# A nanobody against ribosomal protein L30e

The target was 50S ribosomal protein L30e from Candidatus Sysuiplasma superficiale: MSMDIEGAIKLAVADGKVVMGERSVERCLQKKKAKAVVYASNAPAAAHYSRLRSVRTYRYSGGSVELGAACGKPFSVSVVAITDDSSAQLLGE

The starting binder was a 119-residue nanobody (VHH): QVKLQESGGGLVQPGGSLRLSCASSVPVSSLFYMGWYRQAPGKQRELVAGILLSGTTVYADSVKGRFTISRDDAKNTVFLQMNSLTTEDTAVYYCNAYEEIRGPLVKYWGQGTQVTVSS

Computed backbone of the complex, before any changes:
Amino acid sequence: MSMDIEGAIKLAVADGKVVMGERSVERCLQKKKAKAVVYASNAPAAAHYSRLRSVRTYRYSGGSVELGAACGKPFSVSVVAITDDSSAQLLGE
Amino acid sequence: QVKLQESGGGLVQPGGSLRLSCASSVPVSSLFYMGWYRQAPGKQRELVAGILLSGTTVYADSVKGRFTISRDDAKNTVFLQMNSLTTEDTAVYYCNAYEEIRGPLVKYWGQGTQVTVSS
Repeated sequence: MSMDIEGAIKLAVADGKVVMGERSVERCLQKKKAKAVVYASNAPAAAHYSRLRSVRTYRYSGGSVELGAACGKPFSVSVVAITDDSSAQLLGE
Repeated sequence: QVKLQESGGGLVQPGGSLRLSCASSVPVSSLFYMGWYRQAPGKQRELVAGILLSGTTVYADSVKGRFTISRDDAKNTVFLQMNSLTTEDTAVYYCNAYEEIRGPLVKYWGQGTQVTVSS
């Protein structure tokens, strides 16, 4: 389960189809460009993301340090949005 | 550089089956991900099926239950078994792969193989 989500994120990053961070993800949601949202298990806004109905959301098994690493970043990332349908489908379900 | 060669496309009647092959110039066991994508005329390229190095598979909703992706490390090939084909499956099918070299993934595409479903 966690390997599927991590792999899908790495692929989406390689294709330039990921926005990272709470501000960027909220902007992406407001513009209706998010096709999926993945949030870290320790995300401060986890309850918010878990209740969204406008987009499929996924809880990452790791914390923000691990999600940042999946994004290829040396810093914590608490949430990402995937911006195209083909990349979002790699998350499964 | 990874080279990918698709084969197995062709003309088939609705309800028929085809098996696509994608041969890799490097061991498929060294590739982070291999996938099949398709592009119909006037449409964007879309995911069909993918397989991660772990063996985990993903499928587009439109092909679930009809298509199966598999990897044969000994033959250095990824297969797409396509059953119960319909005219909506008509497209050029592309194999791709991602290789992880020193962190970032590097993407490779095959040349594509035509699948035509027509009575």

The site spanned two helical stretches of the target. Near the N terminus, D4, K10 and D15 offered charges around a largely nonpolar surface formed by G7, L11 and A14. Near the C terminus lay S86, Q89 and L90. The nanobody's CDR1 and CDR3 met the first stretch, framework residue L47 met the second, and CDR2 reached both. Residues are numbered sequentially along each chain, not by an antibody scheme.

All structures and changes in binding described here came from computer prediction rather than laboratory measurement. Each trial applied one or two swaps to the template, meaning the best design up to that point, and was compared with it.

## CDR1 and the N-terminal helix

Trial 1 made the swap F32R in CDR1, where the phenylalanine rested against target G7, K10 and L11. This was predicted to weaken binding, and the template was kept. The variant could not be placed on the target with confidence. Arginine probably suited this spot poorly because it brought a positive charge to a nonpolar patch beside target K10.

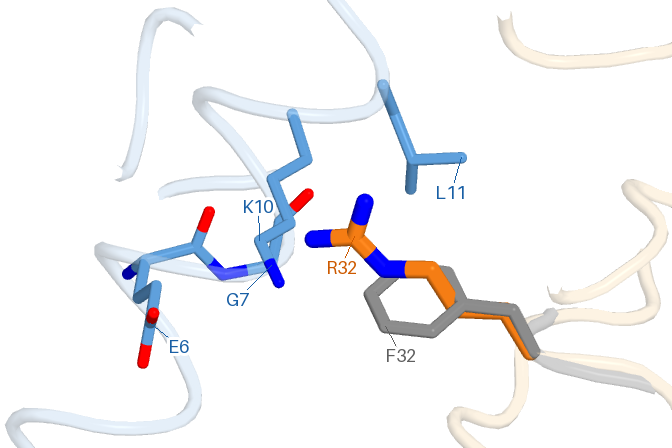
F32R is shown near target E6, G7, K10 and L11, with the variant laid onto the earlier pose, the old side chain gray, the new one orange and target residues blue. In every panel, a dashed line is a polar contact in that particular model; the discussion ignores those that don't recur across predictions.

Trial 2 replaced the same phenylalanine through F32W and added K107R at a CDR3 lysine that formed a salt bridge with target D15. The variant was expected to be a weaker binder and was dropped. R107 kept the bridge, while W32 touched target G7 and L11 but not K10. The pose shifted, gaining contacts with target Q89 but costing binder L47 its backbone hydrogen bond to target S86 and bringing binder D61 near the like charge of target D85. The larger ring may have forced this move, though neither swap was tested alone.

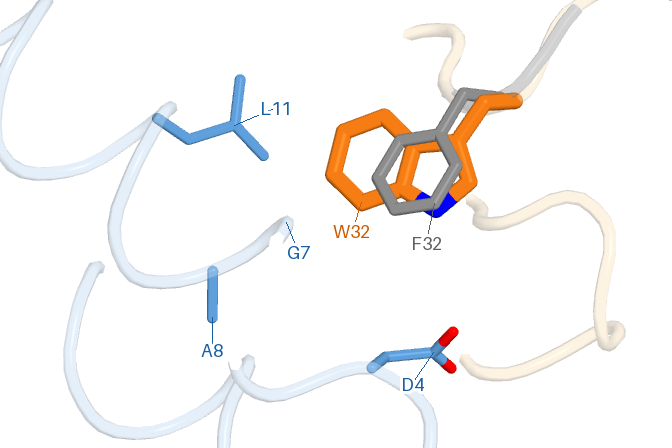
F32W is shown near target D4, G7, A8 and L11, with the old binder laid onto the new pose.

## CDR2 and the base of CDR3

In trial 3, T56R replaced a threonine that lay against target D4 and hydrogen-bonded to it. Predicted binding was essentially unchanged, so the template stood. R56 only grazed target M1 through D4. Although arginine can pair with aspartate, no salt bridge formed, perhaps because the side chain was too long for so close a partner.

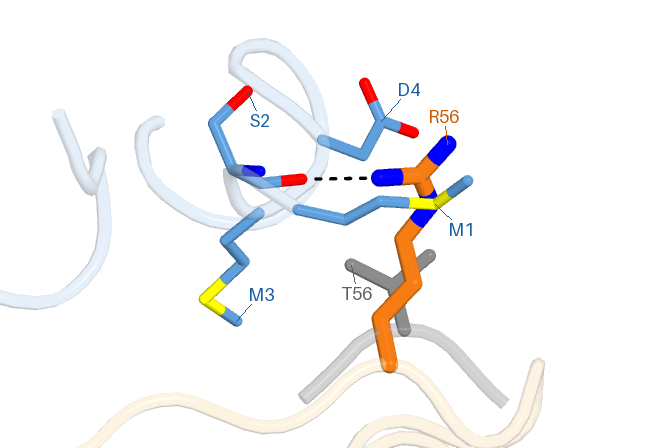
T56R is shown with target M1, S2, M3 and D4.

Trial 4 tested L53N, at a CDR2 leucine with no lasting contact with the target. The swap was predicted to stabilize the complex, and the variant became the template. N53 made no steady contact either, so the contacts did not explain the gain. An effect on the shape of the loop was one possibility.

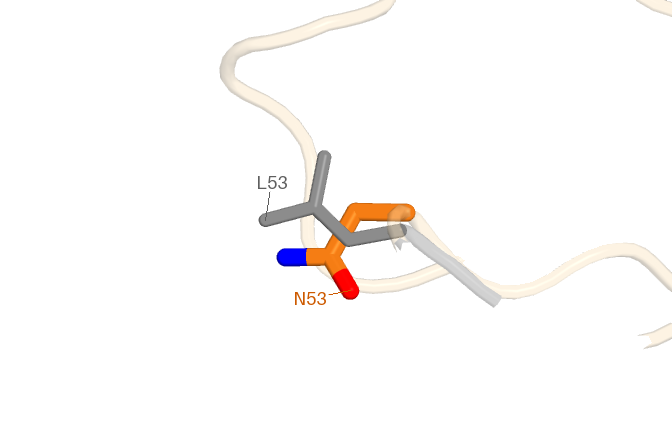
L53N is shown with no target residue close enough to be drawn.

Trial 5 combined V58T, at a valine touching target L90, with E99R, at a CDR3 glutamate that had no regular partner on the target. Together they were predicted to weaken binding, and both were discarded. T58 still met L90 and R99 found no partner, while binder L47 lost its backbone hydrogen bond to target S86. Threonine may have added polarity beside a leucine without gaining a bond, but the charge reversal could also have been responsible.

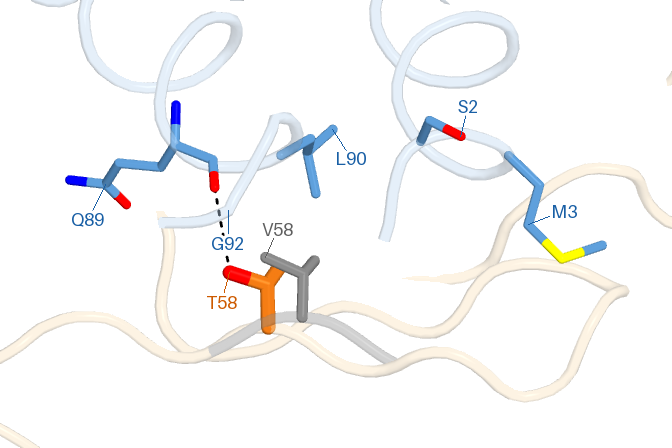
V58T is shown with target S2, M3, Q89, L90 and G92.

Trial 6 changed the same valine by V58Q and added Y98R, at a tyrosine that lay against target L11, A14 and D15 and hydrogen-bonded to D15. The result was expected to be a much stronger binder and took over as the template. Q58 kept the contact with target L90 and hydrogen-bonded to the backbone of target S86. R98 stayed against L11 and formed a salt bridge with D15.

The pose also shifted. Binder L47 let go of target S86 and binder Y33 left target L90, while binder L52 and T56 settled against L90 and binder Y59 gained a backbone hydrogen bond to target Q89. Both new side chains plausibly suited the site by combining a nonpolar stem with a polar tip, though the credit could not be divided.

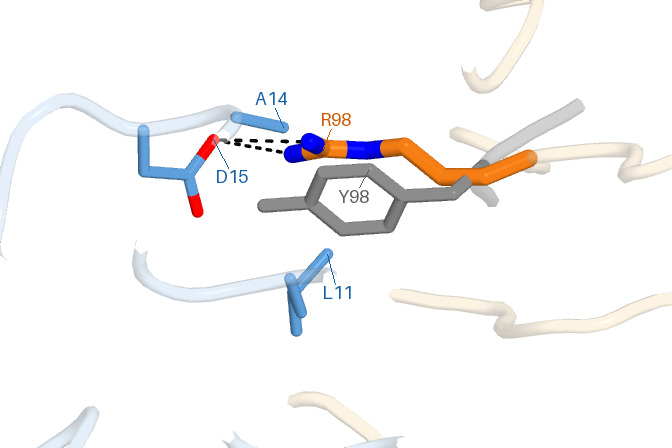
Y98R is shown with target L11, A14 and D15.

## The loops around target D4 and G7

Trial 7 paired F32L, at the ring contacting target G7, K10 and L11, with S54H, at a serine that by then touched target D4. The pair was predicted to strengthen binding and was carried forward in the template. L32 contacted only G7, while H54 lay against target M3 and D4. Binder H54, G55 and T56 all gained backbone hydrogen bonds to D4, and binder L52 reached target A8. A smaller residue at 32 may have let CDR2 close around D4, or the histidine may have held the loop there.

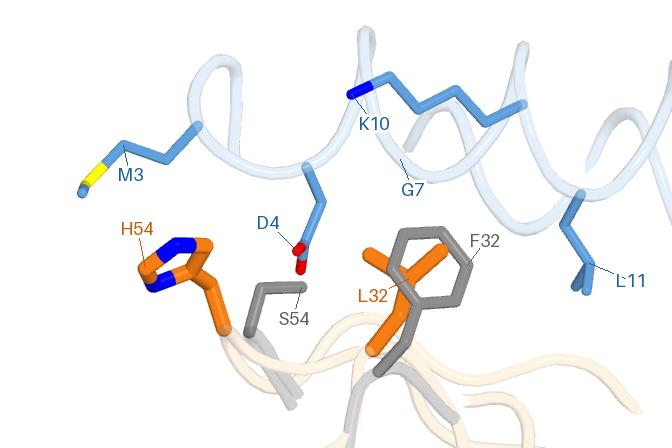
F32L and S54H are shown with target M3, D4, G7, K10 and L11.

Trial 8 introduced L52M and H54Q. The leucine had touched target D4, G7, A8 and L90, and the histidine had met M3 and D4. The modelled complex was about as stable as before, and the template was retained. M52 extended to target L11, but Q54 kept only a contact with D4, and binder residues 54 to 56 lost their hydrogen bonds to it. Extra nonpolar contact may have offset those losses.

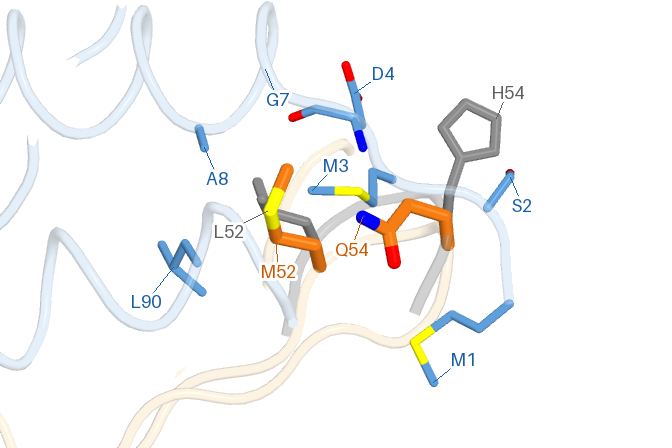
L52M and H54Q are shown with target M1 through D4, G7, A8 and L90.

## Side chains facing target L11 and L90

Trial 9 made the swap L105V, at a CDR3 leucine resting on target L11. Weaker binding was predicted, and the leucine was kept. V105 had no steady contact with the target, although binder L32 now touched L11. Valine, one carbon shorter, probably could not span the gap.

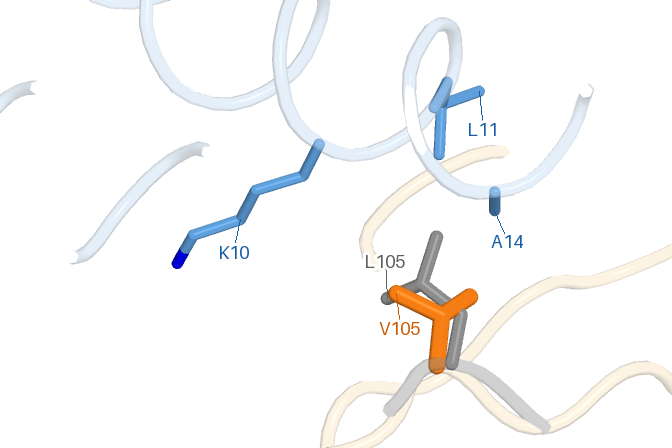
L105V is shown with target K10, L11 and A14.

Trial 10 combined T56N with the reversion R98Y. T56 had touched target D4 and L90 and bonded to D4 through both backbone and side chain, while R98 had touched target L11 and bridged to D15. The combination was predicted to destabilize the complex and was not adopted. N56 traded the side-chain bond to D4 for bonds to the backbone of target L90 and L91. Y98 touched L11 and A14 but offered D15 only a hydrogen bond. Losing the salt bridge was a likely cost, though it was not isolated.

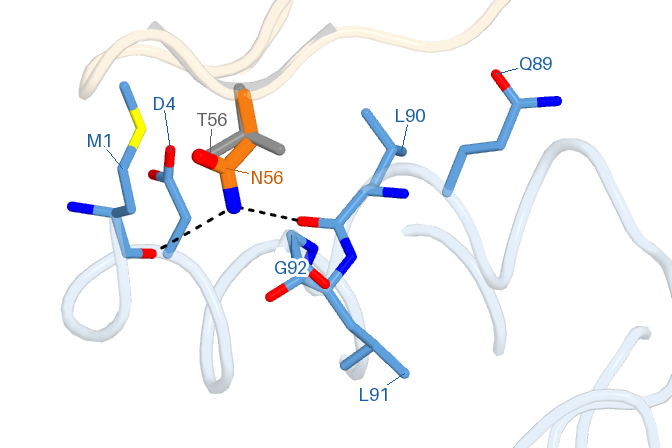
T56N is shown with target M1, D4 and Q89 through G92.

In trial 11, L32I and Y33R altered neighboring CDR1 residues that contacted target G7 and L11, respectively. This variant was expected to be a far weaker binder and was set aside. No reliable pose emerged. Replacing an aromatic ring with a charge against L11 was probably unfavorable, and isoleucine's different branching may have added to the loss.

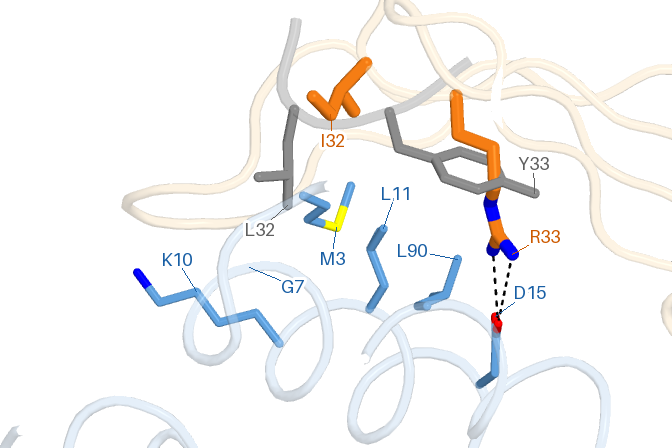
Y33R and L32I are shown with target M3, G7, K10, L11, D15 and L90.

Trial 12 applied L32S, at the leucine over target G7, and N53G, at an asparagine that only brushed target D4. Predicted binding fell sharply, leaving the template in place. The binder's position on the target was again uncertain. Serine may have been too small and polar to cover G7, and glycine may have loosened CDR2.

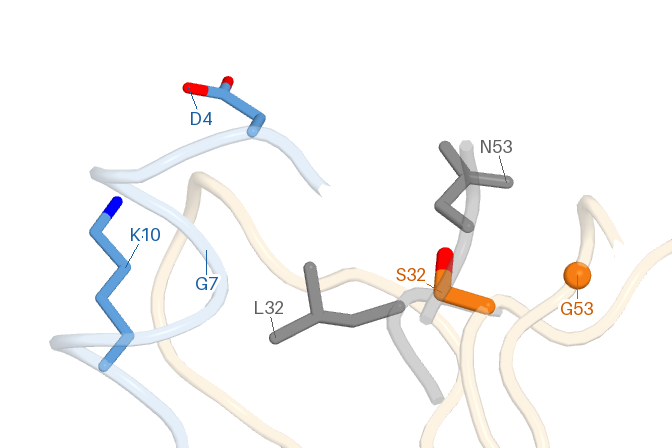
L32S and N53G are shown with target D4, G7 and K10.

Trial 13 tried L105Y at the CDR3 leucine contacting target L11. The swap was predicted to destabilize the complex greatly and was rejected. Y105 lay against target K10 and A14 instead, while binder L32 picked up L11. Across the interface, binder L52 lost target G7, and binder H54 lost both target M3 and its backbone bond to D4. The ring seemed too bulky for the leucine's place, and accommodating it may have disturbed CDR2.

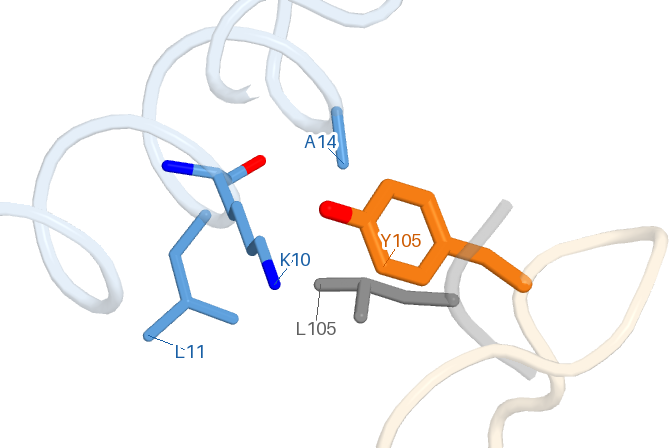
L105Y is shown with target K10, L11 and A14.

Trial 14 tested L32M alone, at the leucine whose only contact was target G7. It was predicted to weaken binding, so L32 remained. M32 reached target G7, K10 and L11, and binder K64 gained a salt bridge with target D85. However, binder L52 moved from target G7 and A8 to L11, and binder H54 lost its backbone bond to target D4. The broader contact at position 32 apparently came at the expense of the fit of CDR2.

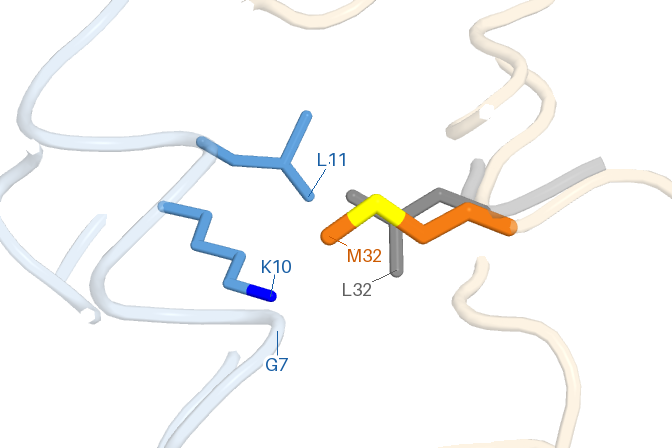
L32M is shown with target G7, K10 and L11.

Trial 15 brought together Q58D and L105F. Q58 had touched target S86, Q89 and L90 and bonded to the S86 backbone, while L105 had rested on target L11. A much weaker binder was expected from this pair, and neither swap was kept. The prediction did not settle on a pose. Aspartate is shorter than glutamine, lacks its hydrogen-bond donor and would add negative charge near target D85. Phenylalanine may have posed the same problem of bulk as tyrosine.

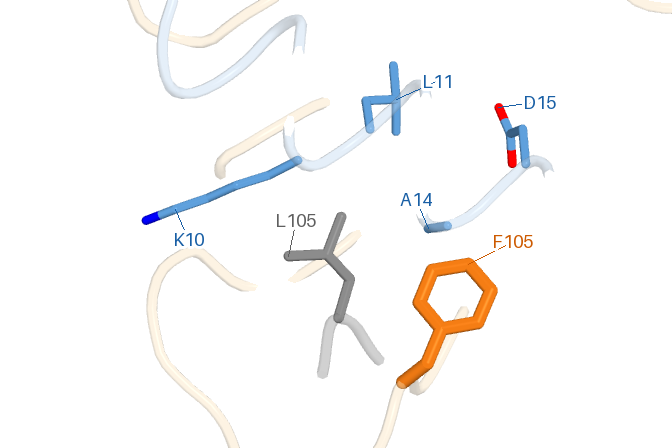
L105F is shown near target K10, L11, A14 and D15, with the variant laid onto the earlier pose.

## Polar contacts and the CDR1–CDR2 boundary

Trial 16 again used T56N, at the threonine contacting target D4 and L90, this time with E100D, at a glutamate that lay against target K10 and formed a salt bridge with it. Predicted binding stayed about level, and the template did not change. N56 kept both kinds of bond to D4 and added one to the L90 backbone, while D100 preserved the bridge. Binder G55 lost its bond to D4, and binder K64 paired with target D85. The apparent tolerance of N56 here pointed to R98Y as the likelier cause of the loss in trial 10.

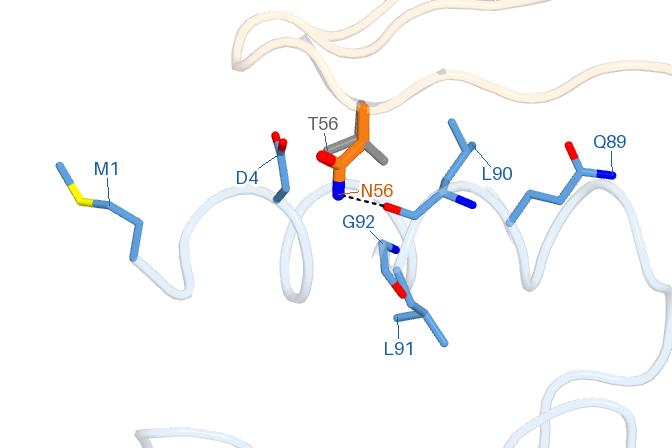
T56N is shown with target M1, D4 and Q89 through G92.

Trial 17 combined L32M, over target G7, with L52T, at the leucine touching target D4, G7, A8 and L90. The swaps were predicted to weaken binding severely and were dropped. M32 again reached G7, K10 and L11, but T52 only skimmed L11 and L90. Binder residues 54 to 56 lost their backbone bonds to D4, despite which binder K107 gained a bridge to target D15. Since L32M alone had cost less, the short, polar threonine probably deepened the loss by leaving the space between the target's helices underfilled.

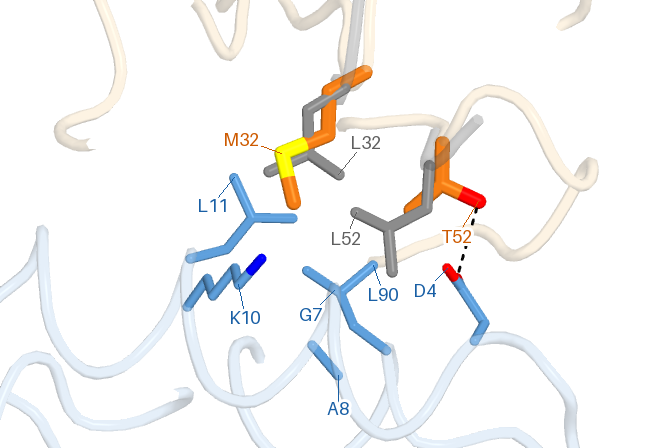
L52T and L32M are shown with target D4, G7, A8, K10, L11 and L90.

Trial 18 changed the same two leucines, with their same contacts, through L32I and L52M. The complex was predicted to be less stable, and the template was kept. I32 scarcely reached target G7, while M52 retained the leucine's contacts and added target L11. The backbone bonds from binder residues 54 to 56 to target D4 disappeared, as they had with M52 in trial 8. Methionine may have displaced the loop in both trials, with poorer coverage of G7 adding a cost here.

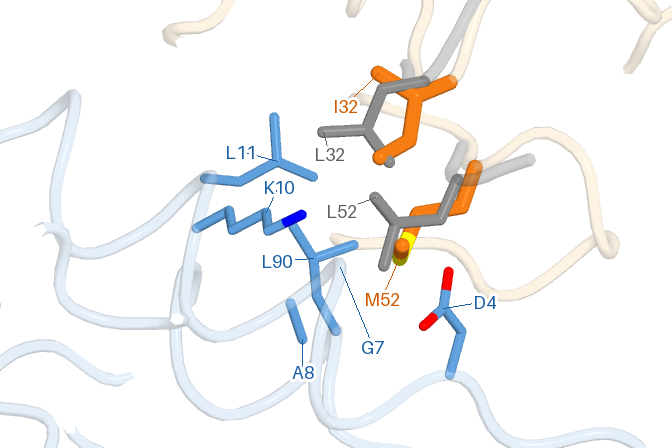
L52M and L32I are shown with target D4, G7, A8, K10, L11 and L90.

Trial 19 made the swap Y59F, at a tyrosine joined to target Q89 by a backbone hydrogen bond. No appreciable change in binding was predicted, and Y59 was retained. F59 made the same bond, which presumably had no need of the tyrosine hydroxyl.

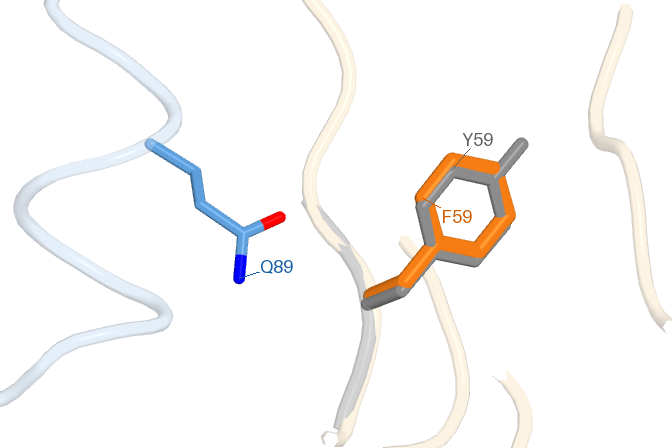
Y59F is shown with target Q89.

## The whole interface

The best design overall was the template established in trial 7: QVKLQESGGGLVQPGGSLRLSCASSVPVSSLLYMGWYRQAPGKQRELVAGILNHGTTQYADSVKGRFTISRDDAKNTVFLQMNSLTTEDTAVYYCNAREEIRGPLVKYWGQGTQVTVSS

It carried F32L, L53N, S54H, V58Q and Y98R. Its interface was predicted with confidence, and it was expected to be a much stronger binder than the starting nanobody.

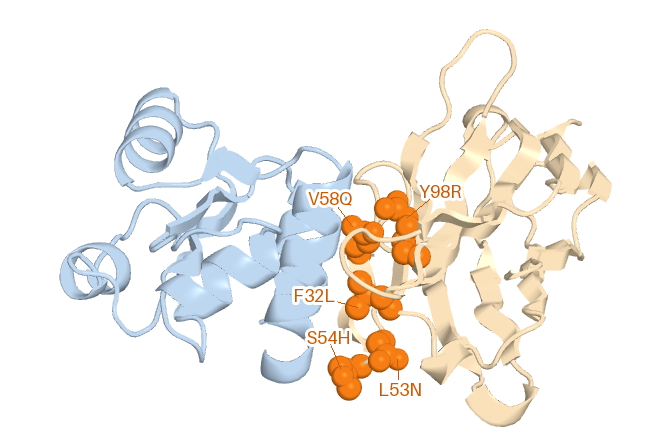
The whole final complex is shown with the target pale blue, the binder pale orange and the side chains that differ from the start as orange spheres.

## What the target wants from a binder

The predictions favored a nonpolar center of closely matched size. Binder L32 covered target G7, binder L52 spanned target D4, G7, A8 and L90, and binder Y33 and L105 met target L11. No replacement for these leucines improved predicted binding, and position 105 fared worse with both a smaller and a larger side chain.

Around that center, the predictions favored specific polar partners. Binder H54, G55 and T56 held target D4 through their backbones, with N53 preferred over leucine beside them for unclear reasons. Binder Q58 reached the backbone of target S86, and the backbone of binder residue 59 bonded to target Q89 with either tyrosine or phenylalanine. Binder R98 paired with target D15, and an acidic residue at binder position 100 paired with target K10.

The predictions argued against arginine in the CDR1 contact patch, aromatic rings at 105 and short polar residues at 32, 52 or 58, although much of that evidence came from paired swaps. Extra contacts were not enough on their own, as variants that gained them while loosening the hold of CDR2 on target D4 were at best level in predicted binding.